User: The target is a bacterial nucleotidyltransferase family protein, or possibly one domain of it, with this sequence: MSKTVIEALRRDDALRLLAEHKLELADEFGVTALYLYGSVARNEAGPESDVDVLVELDGRPMGLFRFFDLQYRLEAILGTRVDLATPDALHRRIQTQVMNEAIRAA

The starting minibinder has this sequence: PSKARFLELLEKLRKVMSPESFESVKRIVESASDDEAELYETLEQALAPLAKKNPKVKRKAKELVRELRAQ

A model of the two together, with the target as the first chain:
Amino acid sequence: MSKTVIEALRRDDALRLLAEHKLELADEFGVTALYLYGSVARNEAGPESDVDVLVELDGRPMGLFRFFDLQYRLEAILGTRVDLATPDALHRRIQTQVMNEAIRAA
Amino acid sequence: PSKARFLELLEKLRKVMSPESFESVKRIVESASDDEAELYETLEQALAPLAKKNPKVKRKAKELVRELRAQ
């Protein structure tokens, strides 16, 4: 019941925060979909867990620095470290596992 | 940020890449114009293949971008 600022990020909080900022991310970065996966999506994250976020983009070129900009923006939104991935960057075996557990946030 | 600032921050990546790769990136940045947009693009293009292969380079490049943006 009680929550502290230092507690791990809960799945429902992460989903809400991502949904609240979806339009900004779409406008600024070309984001078409956001997903949670990994320990936060399973509600198993600890206080030091990175938040695993998968993002789909609208085909607009995204170089390395724009990718970092998006990653930093997501960290500001979620208040913790983010491990950002795109579908093309995932290894084939990991891609299957990620897609099986991913939860669409927006 | 100036070219001098780009080169200063690039020095922080020296320890995470081969001397040959570092000198190659440094020469590319030195050869670019002083135009800020060109400097960003040049550094990004030079670092992208290295960062793709090496997580330490990727992490340091991410820090470098934050520091450049803070100027």

What is the site like?

Expert: It is mainly a helical stretch of the target, rich in hydrophobic side chains: Leu64, Phe65, Phe67, Phe68 and Tyr72. Gly63 leads into it, and polar residues such as Asp69, Gln71 and Glu75 lie alongside. The binder meets it with its third and fourth helices. All structures and binding effects here come from computational prediction, not measurement.

User: Call the best design so far the template, beginning with the starting sequence. How does a design with L43K and K58R rank against it?

Expert: Far below it in predicted binding, with no reliable pose. In the template, binder Leu43 on the third helix rests against target Phe65, and binder Lys58 on the fourth lies against target Phe68. Putting a charge in place of leucine could spoil a hydrophobic contact, but the substitutions come together, so neither can be singled out.

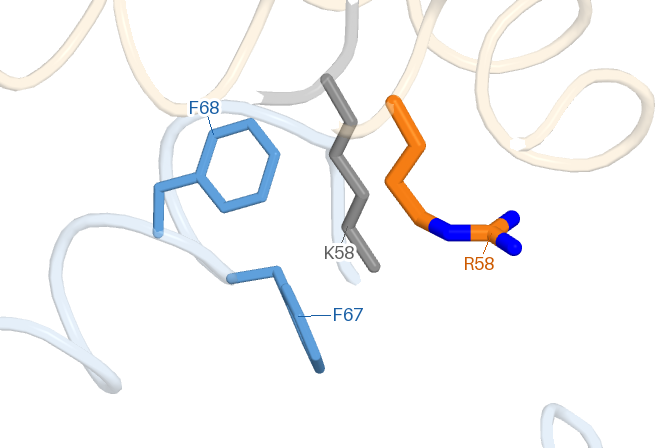
K58R beside target Phe67 and Phe68, with the old side chain gray, the new one orange and the target's residues blue. The close-ups each come from a single predicted structure, whose polar contacts are dashed; the discussion ignores those that don't recur across predictions.

User: What does R66M do to binding?

Expert: Predicted binding becomes much weaker. Binder Arg66, on the fourth helix, lies against target Tyr72, and with methionine there the model finds no convincing placement. Methionine is usually a good partner for aromatic rings, so that contact alone does not explain the loss.

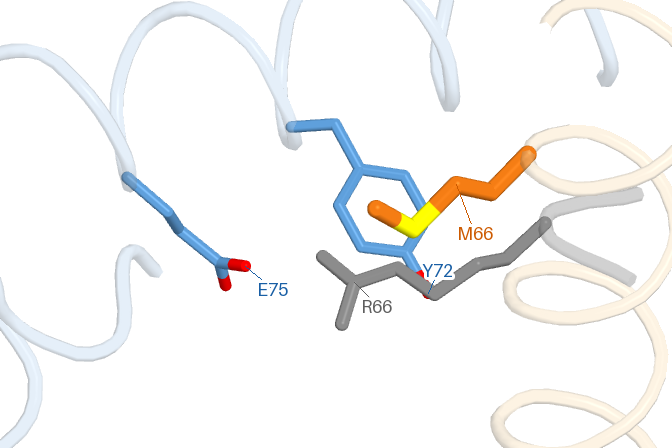
R66M with target Tyr72 and Glu75.

User: Is E44D with V65I beneficial?

Expert: No, the pair is predicted to be highly detrimental, leaving the pose uncertain. Binder Glu44, on the third helix, touches target Gly63 and Phe65 and hydrogen bonds to the backbone of target Leu64 and Phe65. Aspartate keeps the charge but may be too short to reach. Binder Val65 sits against target Phe65 and Phe68, where isoleucine could be too bulky. Either or both may be responsible.

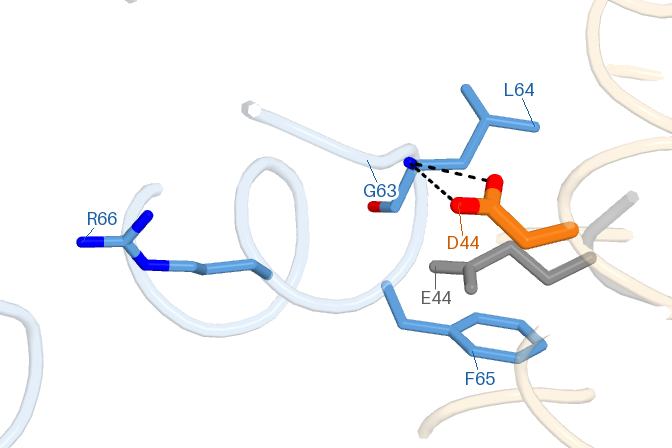
E44D with target Gly63, Leu64, Phe65 and Arg66.

User: Where does K62Y with R66M rank?

Expert: Above the template in predicted binding, so this design becomes the new template. Binder Lys62, on the fourth helix, contacts target Phe68, Gln71 and Tyr72, with a backbone hydrogen bond to Tyr72 and a salt bridge to target Glu75. Tyrosine in its place lies against Phe68, Gln71 and Glu75 and hydrogen bonds to Glu75. Binder Met66 keeps arginine's contact with Tyr72 and also reaches Phe68.

Since R66M alone fares badly, Tyr62 is what makes methionine workable. The two plausibly form a shared hydrophobic surface over the target's rings, while the tyrosine hydroxyl gives Glu75 a polar partner.

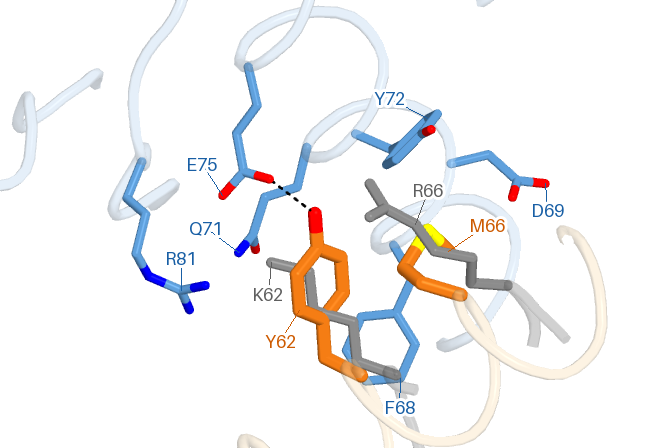
K62Y and R66M with target Phe68, Asp69, Gln71, Tyr72, Glu75 and Arg81.

User: What follows from E44R with R69S?

Expert: Much weaker predicted binding, and no dependable pose. Arginine at binder position 44 cannot accept hydrogen bonds from the target backbone as glutamate can. On the fourth helix, serine lacks the charge and length for binder Arg69's salt bridge to target Asp69. This design cannot separate the two effects.

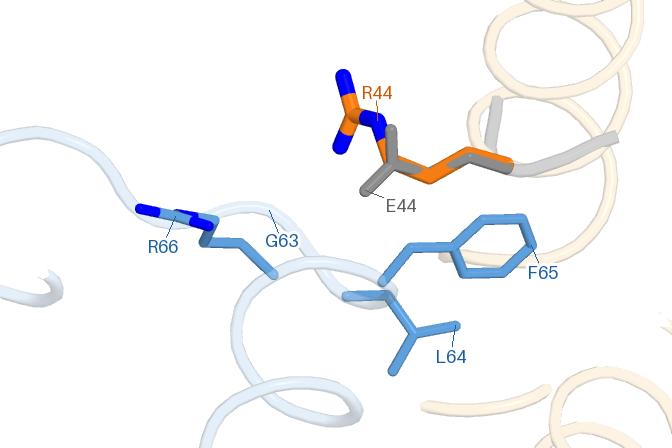
E44R, laid onto the template's pose, with target Gly63, Leu64, Phe65 and Arg66.

User: Does L50Y help?

Expert: No, it is predicted to be inconsequential, and the template stays. Binder position 50 is on the third helix, but neither leucine nor tyrosine makes lasting contact with the target, so the added ring has no evident partner there.

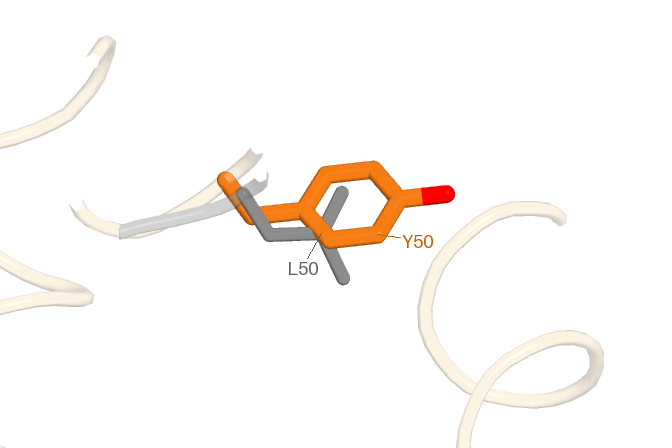
L50Y, with no target residue close enough to be drawn.

User: How does E44H rank?

Expert: Far below the template in the predictions, which yield no trustworthy pose. This substitution isolates binder Glu44. Its hydrogen bonds go to the target backbone near the start of a helix, where exposed NH groups typically welcome a carboxylate. Histidine lacks the negative charge and has a different shape, so it probably cannot make the same connection.

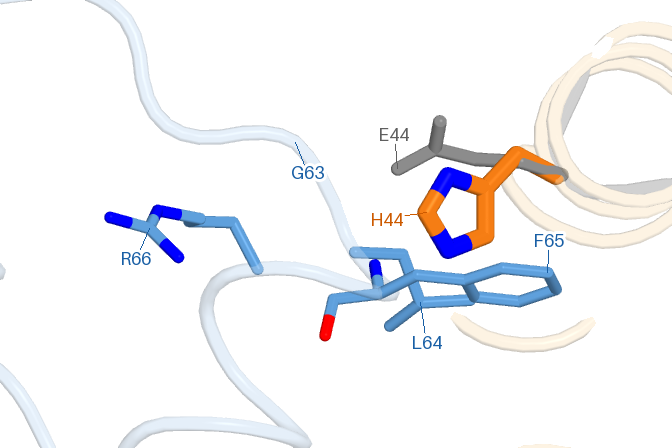
E44H, laid onto the template's pose, with target Gly63, Leu64, Phe65 and Arg66.

User: What effect does A48T have?

Expert: Predicted binding becomes stronger, and Thr48 joins the template. Binder position 48, on the third helix, only grazes target Leu64, whether it is alanine or threonine. The slightly larger side chain may suit this edge of the site, but the contacts show no clear cause.

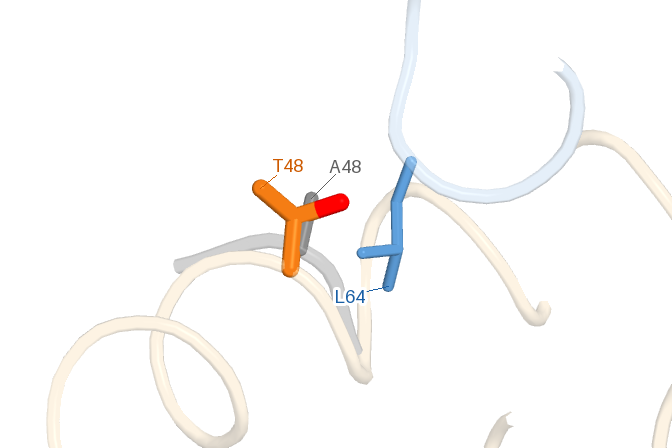
A48T beside target Leu64.

User: Is E44M with R59Y an advantage?

Expert: No, it is predicted to be very harmful, and no clear pose emerges. Methionine has roughly the reach of binder Glu44 but no carboxylate for the target backbone. Binder Arg59, on the fourth helix, forms a salt bridge with target Asp50 while lying near the like-charged target Arg81. Tyrosine would remove both the attraction and the possible repulsion. The change at position 44 could account for the result, so R59Y remains unresolved.

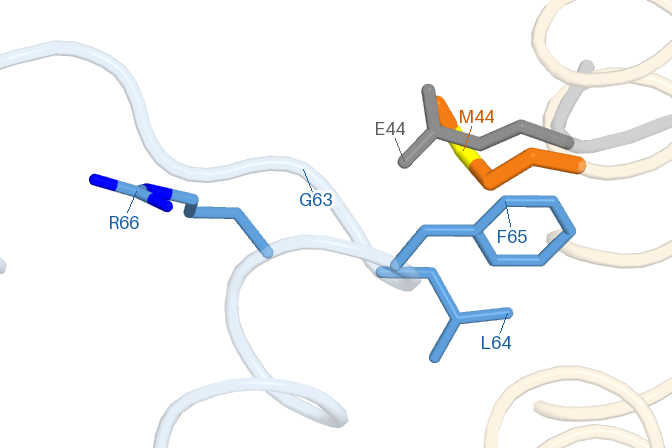
E44M, laid onto the template's pose, with target Gly63, Leu64, Phe65 and Arg66.

User: Where does V29I with E63D stand?

Expert: Above the template in predicted binding, and both substitutions are carried forward. Binder position 29 is on the second helix and position 63 on the fourth, and neither has persistent target contact before or after. An indirect effect through the binder's own fold is possible, but the contacts do not explain the gain, and neither substitution can take the credit alone.

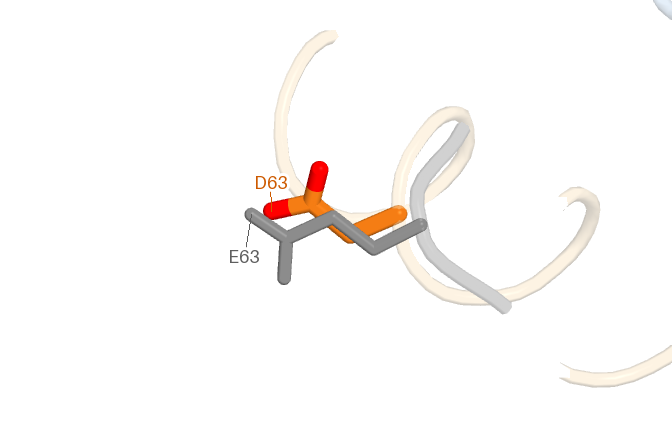
E63D, with no target residue close enough to be drawn.

User: What does M66R do?

Expert: It makes predicted binding much weaker. Binder Met66 covers target Phe68 and Tyr72. Arginine keeps Tyr72 and gains a salt bridge to target Glu75, but loses Phe68. Binder Arg59 also loses its salt bridge to target Asp50 and its proximity to target Arg81.

The new ion pair apparently does not make up for what is lost. The preference at binder position 66 seems to depend on its neighbor: arginine does better beside Lys62, and methionine beside Tyr62.

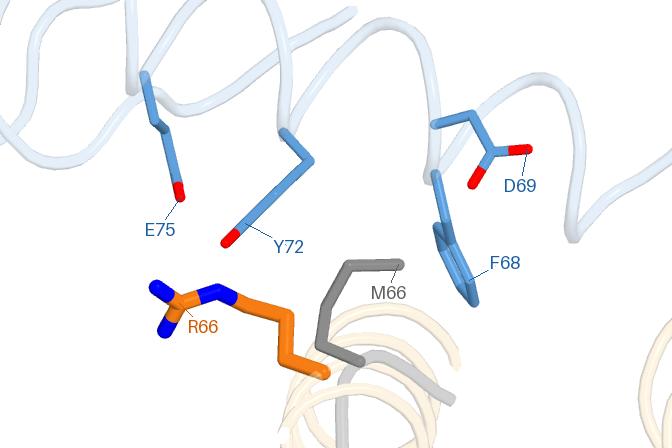
M66R with target Phe68, Asp69, Tyr72 and Glu75.

User: Is A61Q beneficial?

Expert: No, it is predicted to be strongly detrimental, and the binder has no well-defined placement. Binder Ala61, on the fourth helix, sits against target Phe68. Its methyl group likely lets the helix approach the ring closely, whereas glutamine would push a longer, polar side chain into that space.

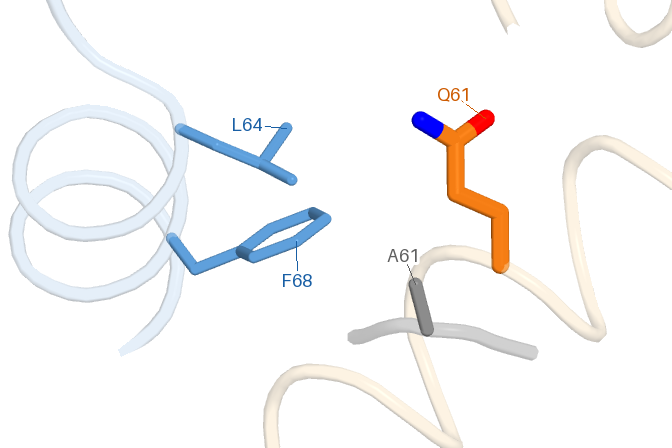
A61Q with target Leu64 and Phe68.

User: How does L43V with A51G rank?

Expert: Below the template in predicted binding. Both substitutions are on the third helix. Binder Val43 still touches target Phe65, and binder Gly51, like alanine, only brushes target Leu64. Nearby contacts shift: binder Phe6 and Leu47 now reach Phe65, and binder Glu44 trades its hydrogen bond to the target's Leu64 backbone for one to the target's Arg66 backbone.

The smaller side chains may let the binder settle less favorably, and both residues are poorer helix formers than those they replace. Their separate contributions are unknown.

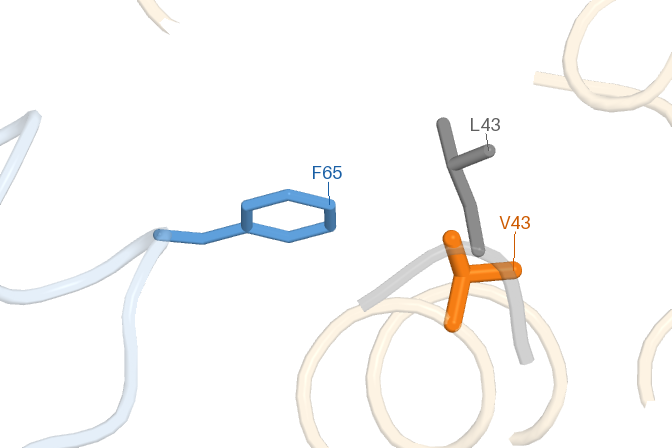
L43V beside target Phe65.

User: What does L50Y do on the current template?

Expert: Predicted binding is again essentially unchanged, so Leu50 stays. Even with the substitutions adopted since, neither side chain at binder position 50 engages the target consistently.

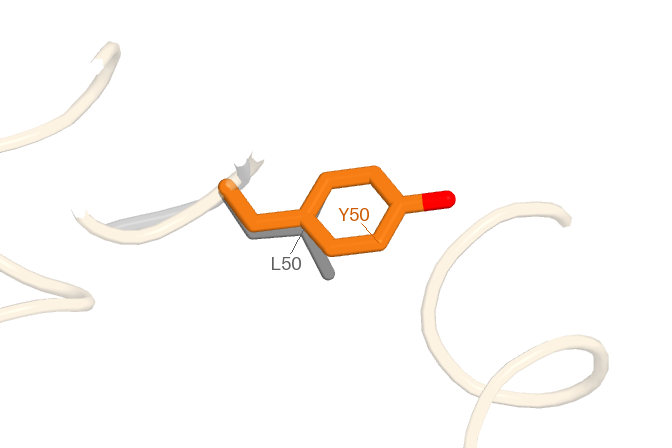
L50Y on the updated template, with no target residue near enough to be drawn.

User: Is I28A of any benefit?

Expert: No, it makes little predicted difference and is not kept. Binder position 28, on the second helix, has no stable target contact as isoleucine or alanine. The salt bridge between binder Arg59 and target Asp50 disappears without an evident cost, which suggests that it is dispensable.

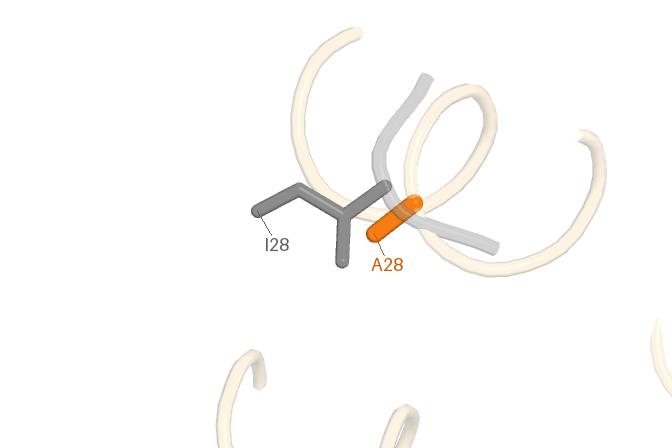
I28A, with no target residue close enough to be drawn.

User: Where does L43M with E44K rank?

Expert: Far below the template in predicted binding, with no credible pose. Methionine could in principle keep binder Leu43's hydrophobic contact with target Phe65, but lysine reverses the charge of binder Glu44 and cannot accept its backbone hydrogen bonds. That makes E44K the likelier cause, in line with the other replacements there, though this design does not isolate it.

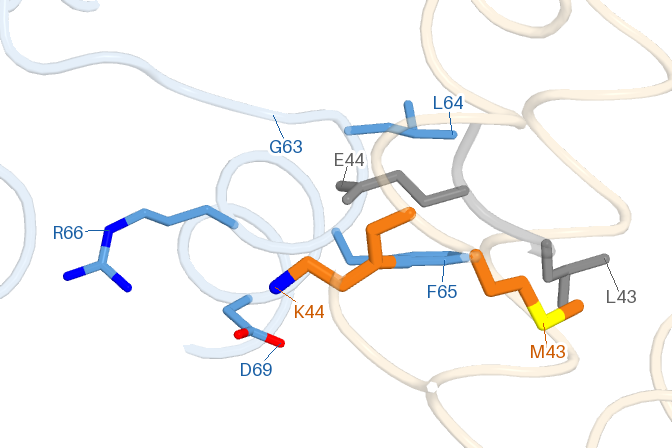
E44K and L43M with target Gly63, Leu64, Phe65, Arg66 and Asp69.

User: Which design is best overall?

Expert: The one carrying V29I, A48T, K62Y, E63D and R66M. Its predicted binding is far better than that of the starting design, and its interface is modelled with confidence. Its sequence is: PSKARFLELLEKLRKVMSPESFESVKRIIESASDDEAELYETLEQALTPLAKKNPKVKRKAYDLVMELRAQ

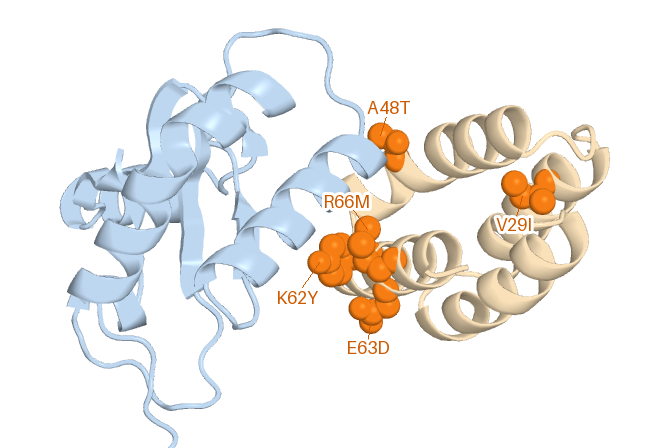
The final complex, with the target pale blue, the binder pale orange and the side chains that differ from the start shown as orange spheres.

User: What does this target want from a binder?

Expert: The predictions favor close hydrophobic cover for its aromatic rings, together with well-placed hydrogen bonds. Target Phe65 is met by binder Tyr40, Leu43 and Val65, and target Phe68 by binder Lys58, Ala61, Tyr62, Val65 and Met66. Binder position 61 appears to need a small side chain. Tyr62 and Met66 are favored as a pair, also covering target Tyr72 in the final model, with the tyrosine hydrogen bonding to target Glu75.

At binder position 44, the predictions favor glutamate reaching the backbone of target Leu64 and Phe65. Every design that replaces it fares far worse, although only histidine is tried alone. Binder Arg69 pairs with target Asp69, but its individual worth is untested. Binder Thr48, and Ile29 with Asp63, are favored for reasons the contacts leave open.

The predictions argue against replacing binder Glu44, putting a long polar residue at position 61, or mismatching positions 62 and 66, even when doing so adds a salt bridge. Designs that alter binder Leu43 or Val65 also rank lower, though always alongside another substitution.